Engineer: The target is a plasmid stabilisation system protein from Methylomusa anaerophila, and the design is an 87-residue minibinder. How does it sit?

Target sequence: MVRYKLLIRKGALRQLESIVDYIAQDRPQVAQLQADKILDTIQLLDEFPFMGPITRDPKLAKKNYRVLPVEEYLVLYLINEDEDTVIVERILSAKQYSYYL

Starting design: MISREELEEVIRRMEEYFRENPESSDPMRTVFFRLRAAFPGNGSKPDFSAAFSEARDELDAADDDDEYDLPFIKLLRAAEDVFAQLA

Analyst: Every structure and outcome here is a computed prediction, not a laboratory measurement. The binder runs a short strand alongside the target's, with backbone hydrogen bonds from binder Y68 to target I8 and from binder L70 to target L6. The preceding loop lies against target R9, K10 and G11. The binder's fourth helix covers a hydrophobic patch including target L13, L39 and I42. Salt bridges pair binder R56, D64, E67, K74 and R77 with target E17, R14, R9, D40 and D36, respectively.

Engineer: The first variant changes the binder's L to M at position 70. That leucine nestles among target L6, I8, I42 and Q43.

Analyst: It ranks worse than the start, and the binder can no longer be placed reliably. Methionine is also hydrophobic, so shape probably matters: a flexible, unbranched chain may fill this hollow less well than leucine.

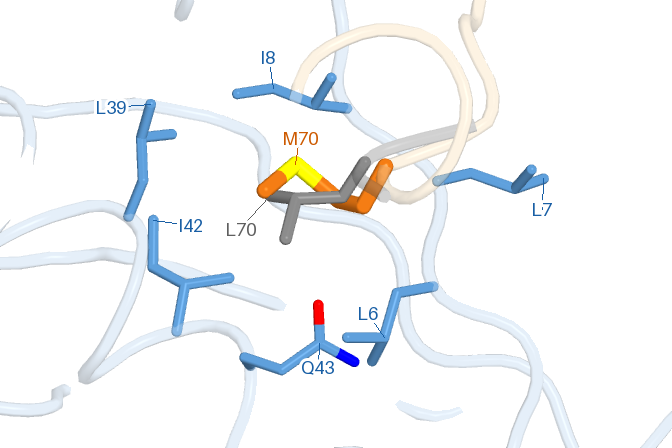
L to M at position 70 near target L6, I8, I42 and Q43, with the old side chain gray, the new one orange and target residues blue. Throughout, dashed lines are the polar contacts of just the one model drawn; the text follows the consensus of the predictions, so the two can differ.

Engineer: What about A to S at position 62 with D to W at position 64? In this loop, A62 rests against target K10, while D64 bonds to the backbone of K10 and G11 and pairs with R14.

Analyst: Computed binding goes down, and the docking becomes uncertain. Tryptophan cannot keep the salt bridge and may crowd the loop, though the serine could contribute too.

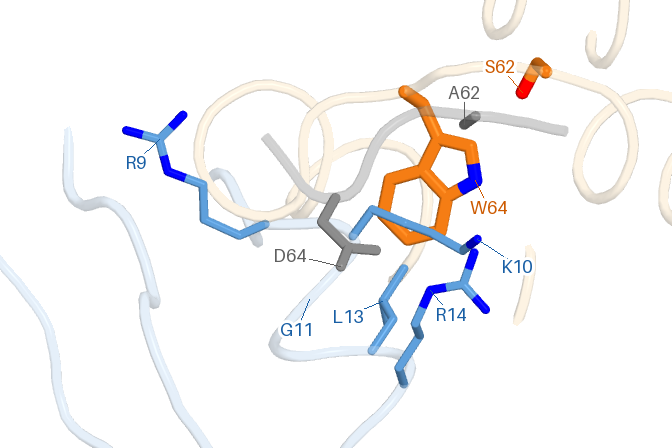
D to W at position 64 and A to S at position 62, laid onto the earlier pose near target K10, G11 and R14.

Engineer: Take Y to R at position 68 and K to G at position 74. The tyrosine lies against target K10 and L13; the lysine touches L39 and pairs with D40.

Analyst: The pair is predicted to destabilize the complex, leaving no trustworthy arrangement. Either could be responsible: arginine brings positive charge toward target K10, and glycine removes a salt bridge while tending to loosen helices.

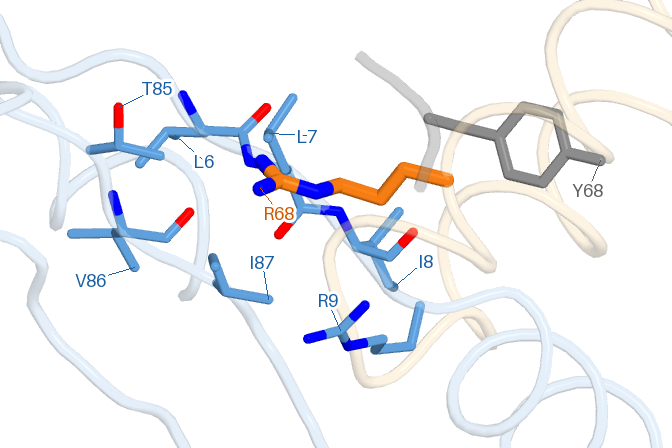
Y to R at position 68, laid onto the earlier pose near target L7, I8 and R9.

Engineer: And D to A at position 65 with L to A at position 70? D65 has a backbone hydrogen bond to target R9, and L70 fills that hollow.

Analyst: This ranks worse, with no dependable placement. Alanine would leave much of the hollow empty, although losing a negative charge near target R9 may also count.

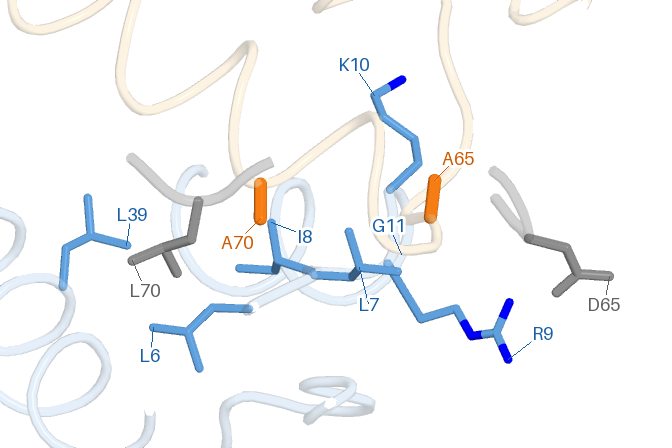
L to A at position 70 and D to A at position 65, laid onto the earlier pose near target L6, I8 and R9.

Engineer: Next is D to W at position 66, a loop residue whose backbone bonds to that of target K10.

Analyst: Computed binding is about unchanged, so the start remains the running best. Tryptophan keeps the bond. Binder D60 and A62 gain hydrogen bonds to K10 and E67 reaches target I87, while D64 stops resting against G11. Position 66 seems to work through its backbone.

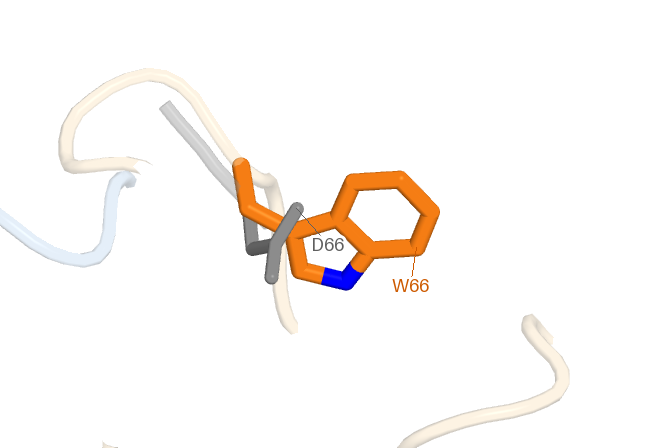
D to W at position 66, with no target residue close enough to draw.

Engineer: How about D to N at position 60, in the third helix? The aspartate only grazes target K10 and R14.

Analyst: It ranks about level and is not kept. Asparagine brushes the same two residues, suggesting that the charge matters little here.

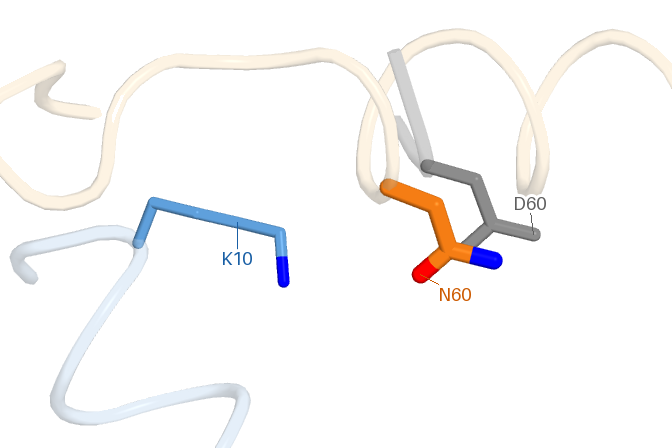
D to N at position 60, beside target K10.

Engineer: Now D to P at position 63 with L to E at position 70. Loop residue D63 just brushes target K10, while L70 sits against L6, I8 and I42.

Analyst: Computed binding falls, and the binder's position is unresolved. Burying a carboxylate among hydrophobic side chains is costly, so I suspect the glutamate, but this pair cannot separate the two.

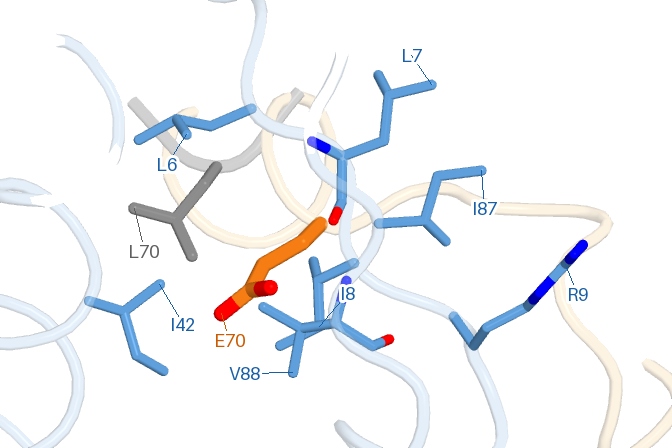
L to E at position 70, laid onto the earlier pose near target L6, I8 and I42.

Engineer: Then what does D to P at position 63 do alone, at that glancing contact with target K10?

Analyst: It is predicted to stabilize the complex and becomes the running best, which points to the glutamate as the previous variant's problem. Proline still only skims K10, so contacts don't explain the gain. It may hold the loop in a suitable shape.

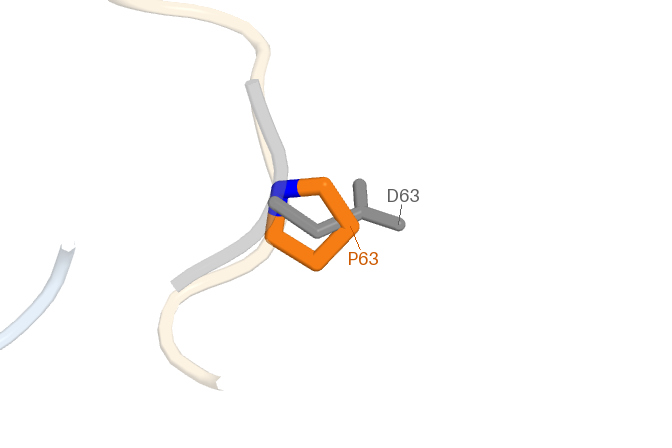
D to P at position 63, with no target residue near enough to show.

Engineer: On that background, consider D to P at position 64. The aspartate has backbone bonds to target K10 and G11 and a salt bridge to R14.

Analyst: That ranks far worse, with no credible docking. Proline has neither a backbone NH nor a charge, and it restricts the chain's geometry. Any of these could disrupt a residue so closely engaged with the target.

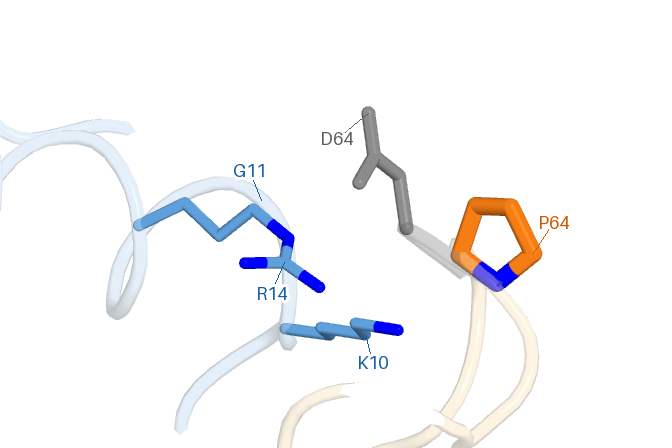
D to P at position 64, near target K10, G11 and R14.

Engineer: On the strand, what about E to R at position 67 and Y to A at position 68? E67 touches target L7 and pairs with R9; Y68 covers K10 and L13.

Analyst: Computed binding drops sharply, and no reliable arrangement emerges. Arginine would face a like charge at target R9, and alanine removes the ring's packing. Both are plausible causes.

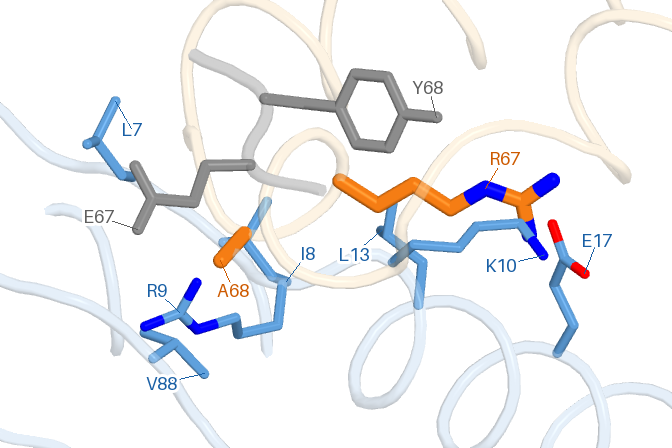
E to R at position 67 and Y to A at position 68, laid onto the earlier pose near target L7, R9, K10 and L13.

Engineer: Suppose we take D to N at position 64 and R to K at position 77. D64 pairs with target R14. R77 hydrogen-bonds to Q32, pairs with D36 and leans on L39.

Analyst: The variant ranks worse, and its placement is doubtful. Conservative substitutions can still cost something: asparagine lacks the charge, and lysine lacks arginine's reach and broad hydrogen-bonding head. Neither is isolated here.

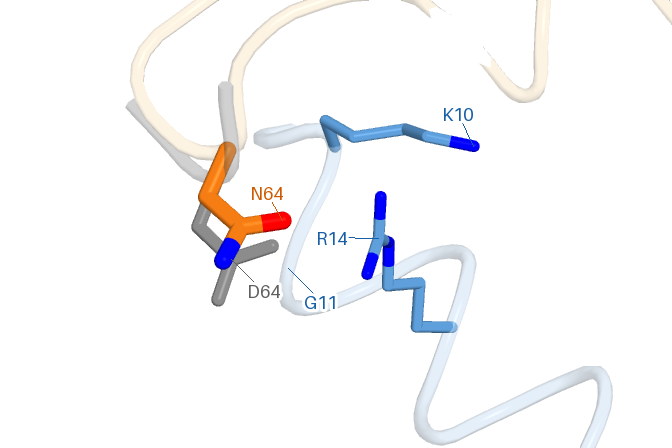
D to N at position 64, near target K10, G11 and R14.

Engineer: Next come L to F at position 59 and Y to F at position 68. L59, in the third helix, now hardly reaches target K10, while Y68 lies against K10 and L13.

Analyst: Computed binding goes up, and both join the running best. F59 settles against target K10 and L13. F68 keeps the tyrosine's contacts, including the backbone bond to I8, so the hydroxyl looks dispensable. Two rings probably cover the leucine and the lysine's hydrocarbon stem more fully, though the credit belongs to the pair.

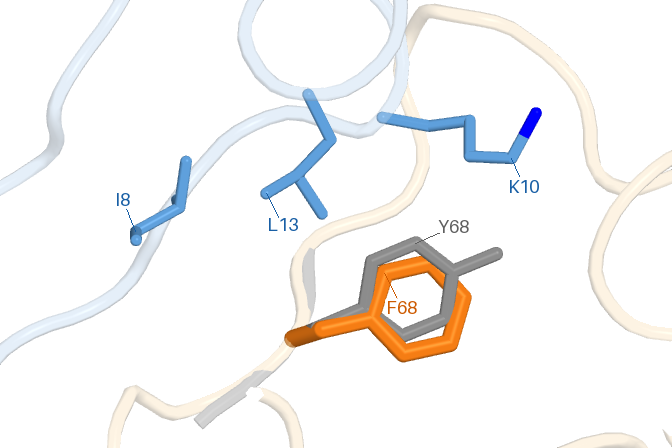
Y to F at position 68, beside target I8, K10 and L13.

Engineer: What of F to L at position 52 with R to M at position 77? F52 makes no lasting target contact, whereas R77 engages Q32, D36 and L39.

Analyst: They are predicted to destabilize the complex. Methionine keeps the contact with target L39 but loses both polar links. L52 stays off the interface, and binder A62 trades packing against K10 for a hydrogen bond. The lost links are the likelier cause, though L52 could disturb the binder's fold.

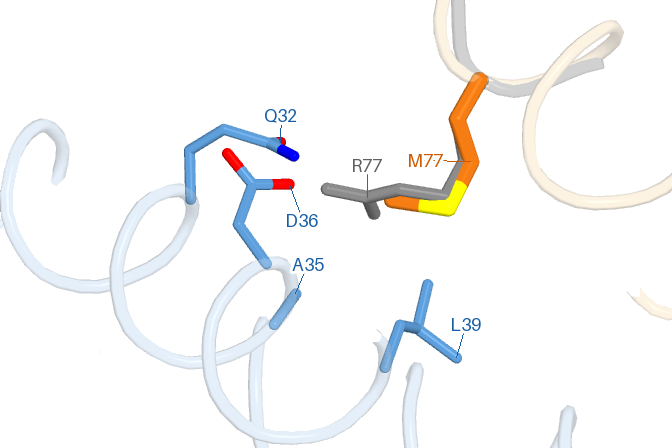
R to M at position 77, near target Q32, D36 and L39.

Engineer: Then T to R at position 30 and D to T at position 81, in the second and fourth helices. Neither old residue consistently touches the target.

Analyst: This ranks better, and both carry forward. The new residues make no lasting contact either, but binder F59 and A62 gain backbone hydrogen bonds to target K10. Any effect seems indirect, and the contacts don't reveal its origin.

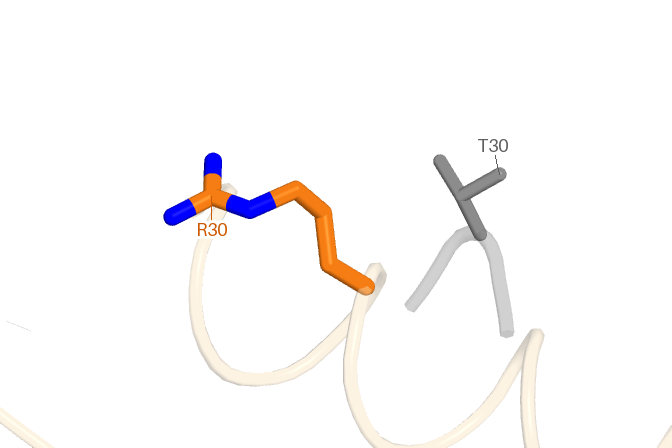
T to R at position 30, with the old binder laid onto the new pose and no target residue close enough to draw.

Engineer: And A to R at position 50 with D to A at position 57? Both lie in the third helix, without persistent target contacts.

Analyst: Computed binding goes down. Both remain off the interface, so contacts offer no explanation. This pair makes the binder less negative, as the previous one does, so net charge alone is a poor guide.

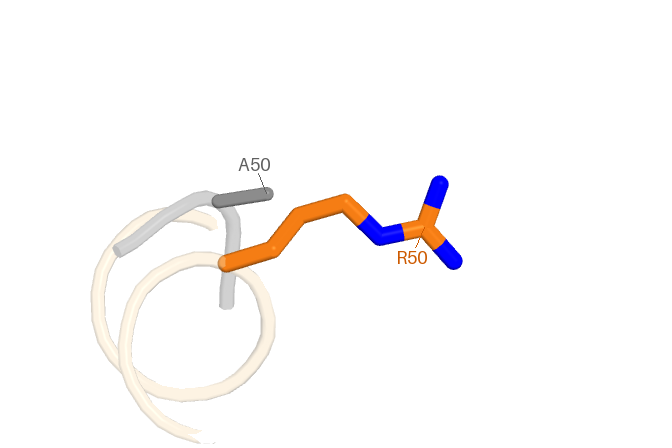
A to R at position 50, with no target residue within drawing range.

Engineer: Consider D to G at position 60 and R to I at position 77. D60 now has a backbone bond to target K10 and sits near the like-charged E17. R77 holds Q32, D36 and L39.

Analyst: The result ranks far worse. Glycine keeps the backbone bond, but isoleucine only grazes target Q32 and L39. Binder L70 gains contact with I8, while R56 loses its salt bridge to E17, K74 a hydrogen bond to Q43, and A62 its packing against K10. Isoleucine seems too short and nonpolar for this site, and glycine may also loosen its helix.

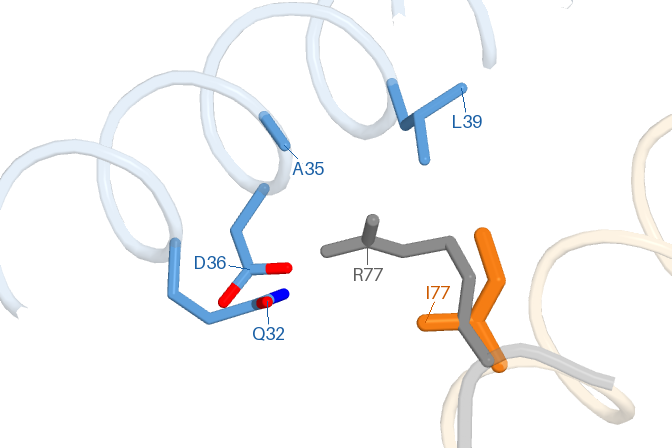
R to I at position 77, near target Q32, D36 and L39.

Engineer: What about E to W at position 67 with R to A at position 77? These carry the salt bridges to target R9 and D36.

Analyst: The pair is predicted to destabilize the complex substantially. Tryptophan still lies against target L7 and R9 but forms no salt bridge. Alanine has no lasting target contact, and binder L70 loses touch with L39. Packing apparently cannot make up for losing both charge pairs.

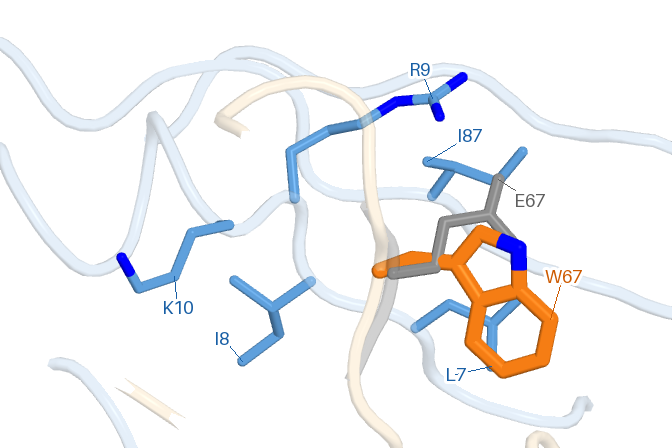
E to W at position 67, beside target L7, R9 and I87.

Engineer: Now E to R at position 6 and D to A at position 66. Binder E6, in the first helix, is off the interface, and D66 bonds to the backbone of target K10.

Analyst: Computed binding rises, making this the running best. R6 stays off the interface, and A66 keeps the backbone bond, as tryptophan does there. Binder F59 gains packing with target R14, L70 with I8 and K74 with D40. Meanwhile, A62 loses its packing against K10, and D64 its backbone bonds to K10 and G11. The interface seems to resettle, with neither substitution clearly responsible.

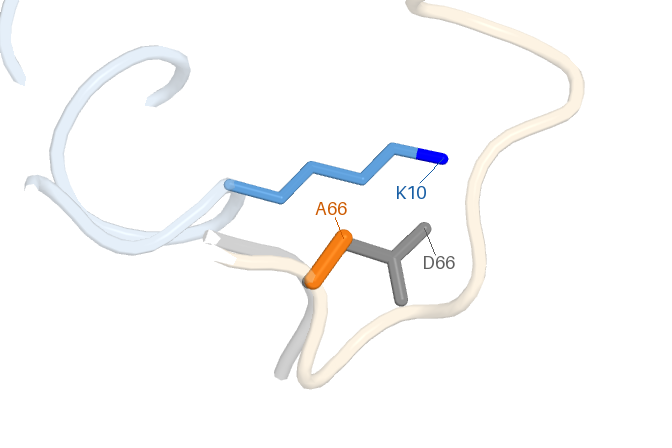
D to A at position 66, beside target K10.

Engineer: And R to K at position 56? This third-helix arginine pairs with target E17 at the start but has no stable contact in the running best.

Analyst: It ranks worse and is dropped. Lysine makes no stable contact either. Binder F59 and D60 lose their hydrogen bonds to target K10, F59 leaves R14, and D60 approaches the like-charged E17, although A62 and D64 regain contacts with K10. Arginine may help position this helix indirectly.

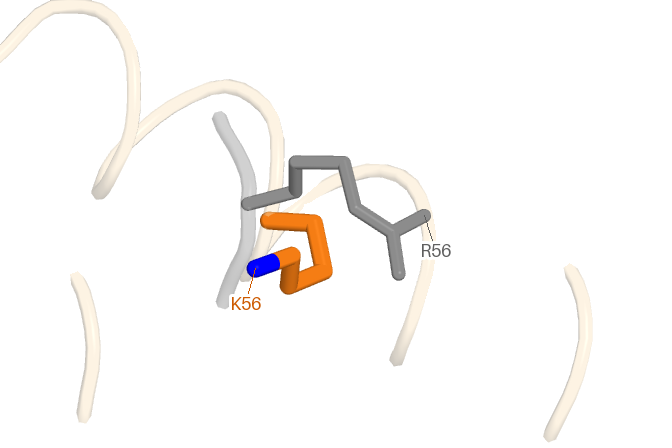
R to K at position 56, with no target residue close enough to show.

Engineer: Which design is best overall?

Analyst: The one combining R6, R30, F59, P63, A66, F68 and T81. It ranks far better than the start, and its interface is predicted with confidence.

Final design: MISRERLEEVIRRMEEYFRENPESSDPMRRVFFRLRAAFPGNGSKPDFSAAFSEARDEFDAAPDDAEFDLPFIKLLRAAETVFAQLA

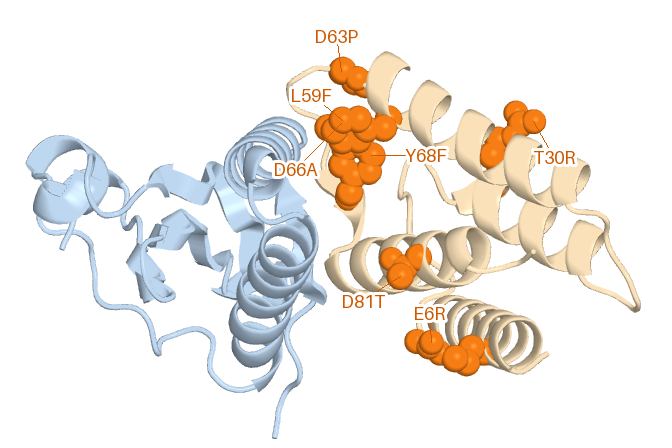
The whole final complex, with the target pale blue, the binder pale orange and side chains that differ from the start as orange spheres.

Engineer: So what does this target want from a binder?

Analyst: The predictions favor backbone pairing from binder positions 68 and 70 to target I8 and L6, supported by hydrophobic side chains. Position 70 prefers leucine against target L6, I8 and I42, where even methionine ranks worse. Phenylalanines at binder positions 59 and 68, together with I73, cover target L13, and both rings also lie against K10.

Around that core, they favor complementary charges: binder E67 for target R9, K74 for D40, and R77 for D36 and the neighboring polar Q32. Every variant replacing one of these ranks worse, though each includes a second substitution.

In the loop, they favor proline at binder position 63 and aspartate at 64, even though D64 is not among the final design's main contacts. Position 66 tolerates small or large side chains because it appears to bind through its backbone. The predictions argue against proline at 64, lysine at 56, shrinking or charging the hydrophobic anchors at 68 and 70, and trading the salt bridges at 67 and 77 for nonpolar side chains.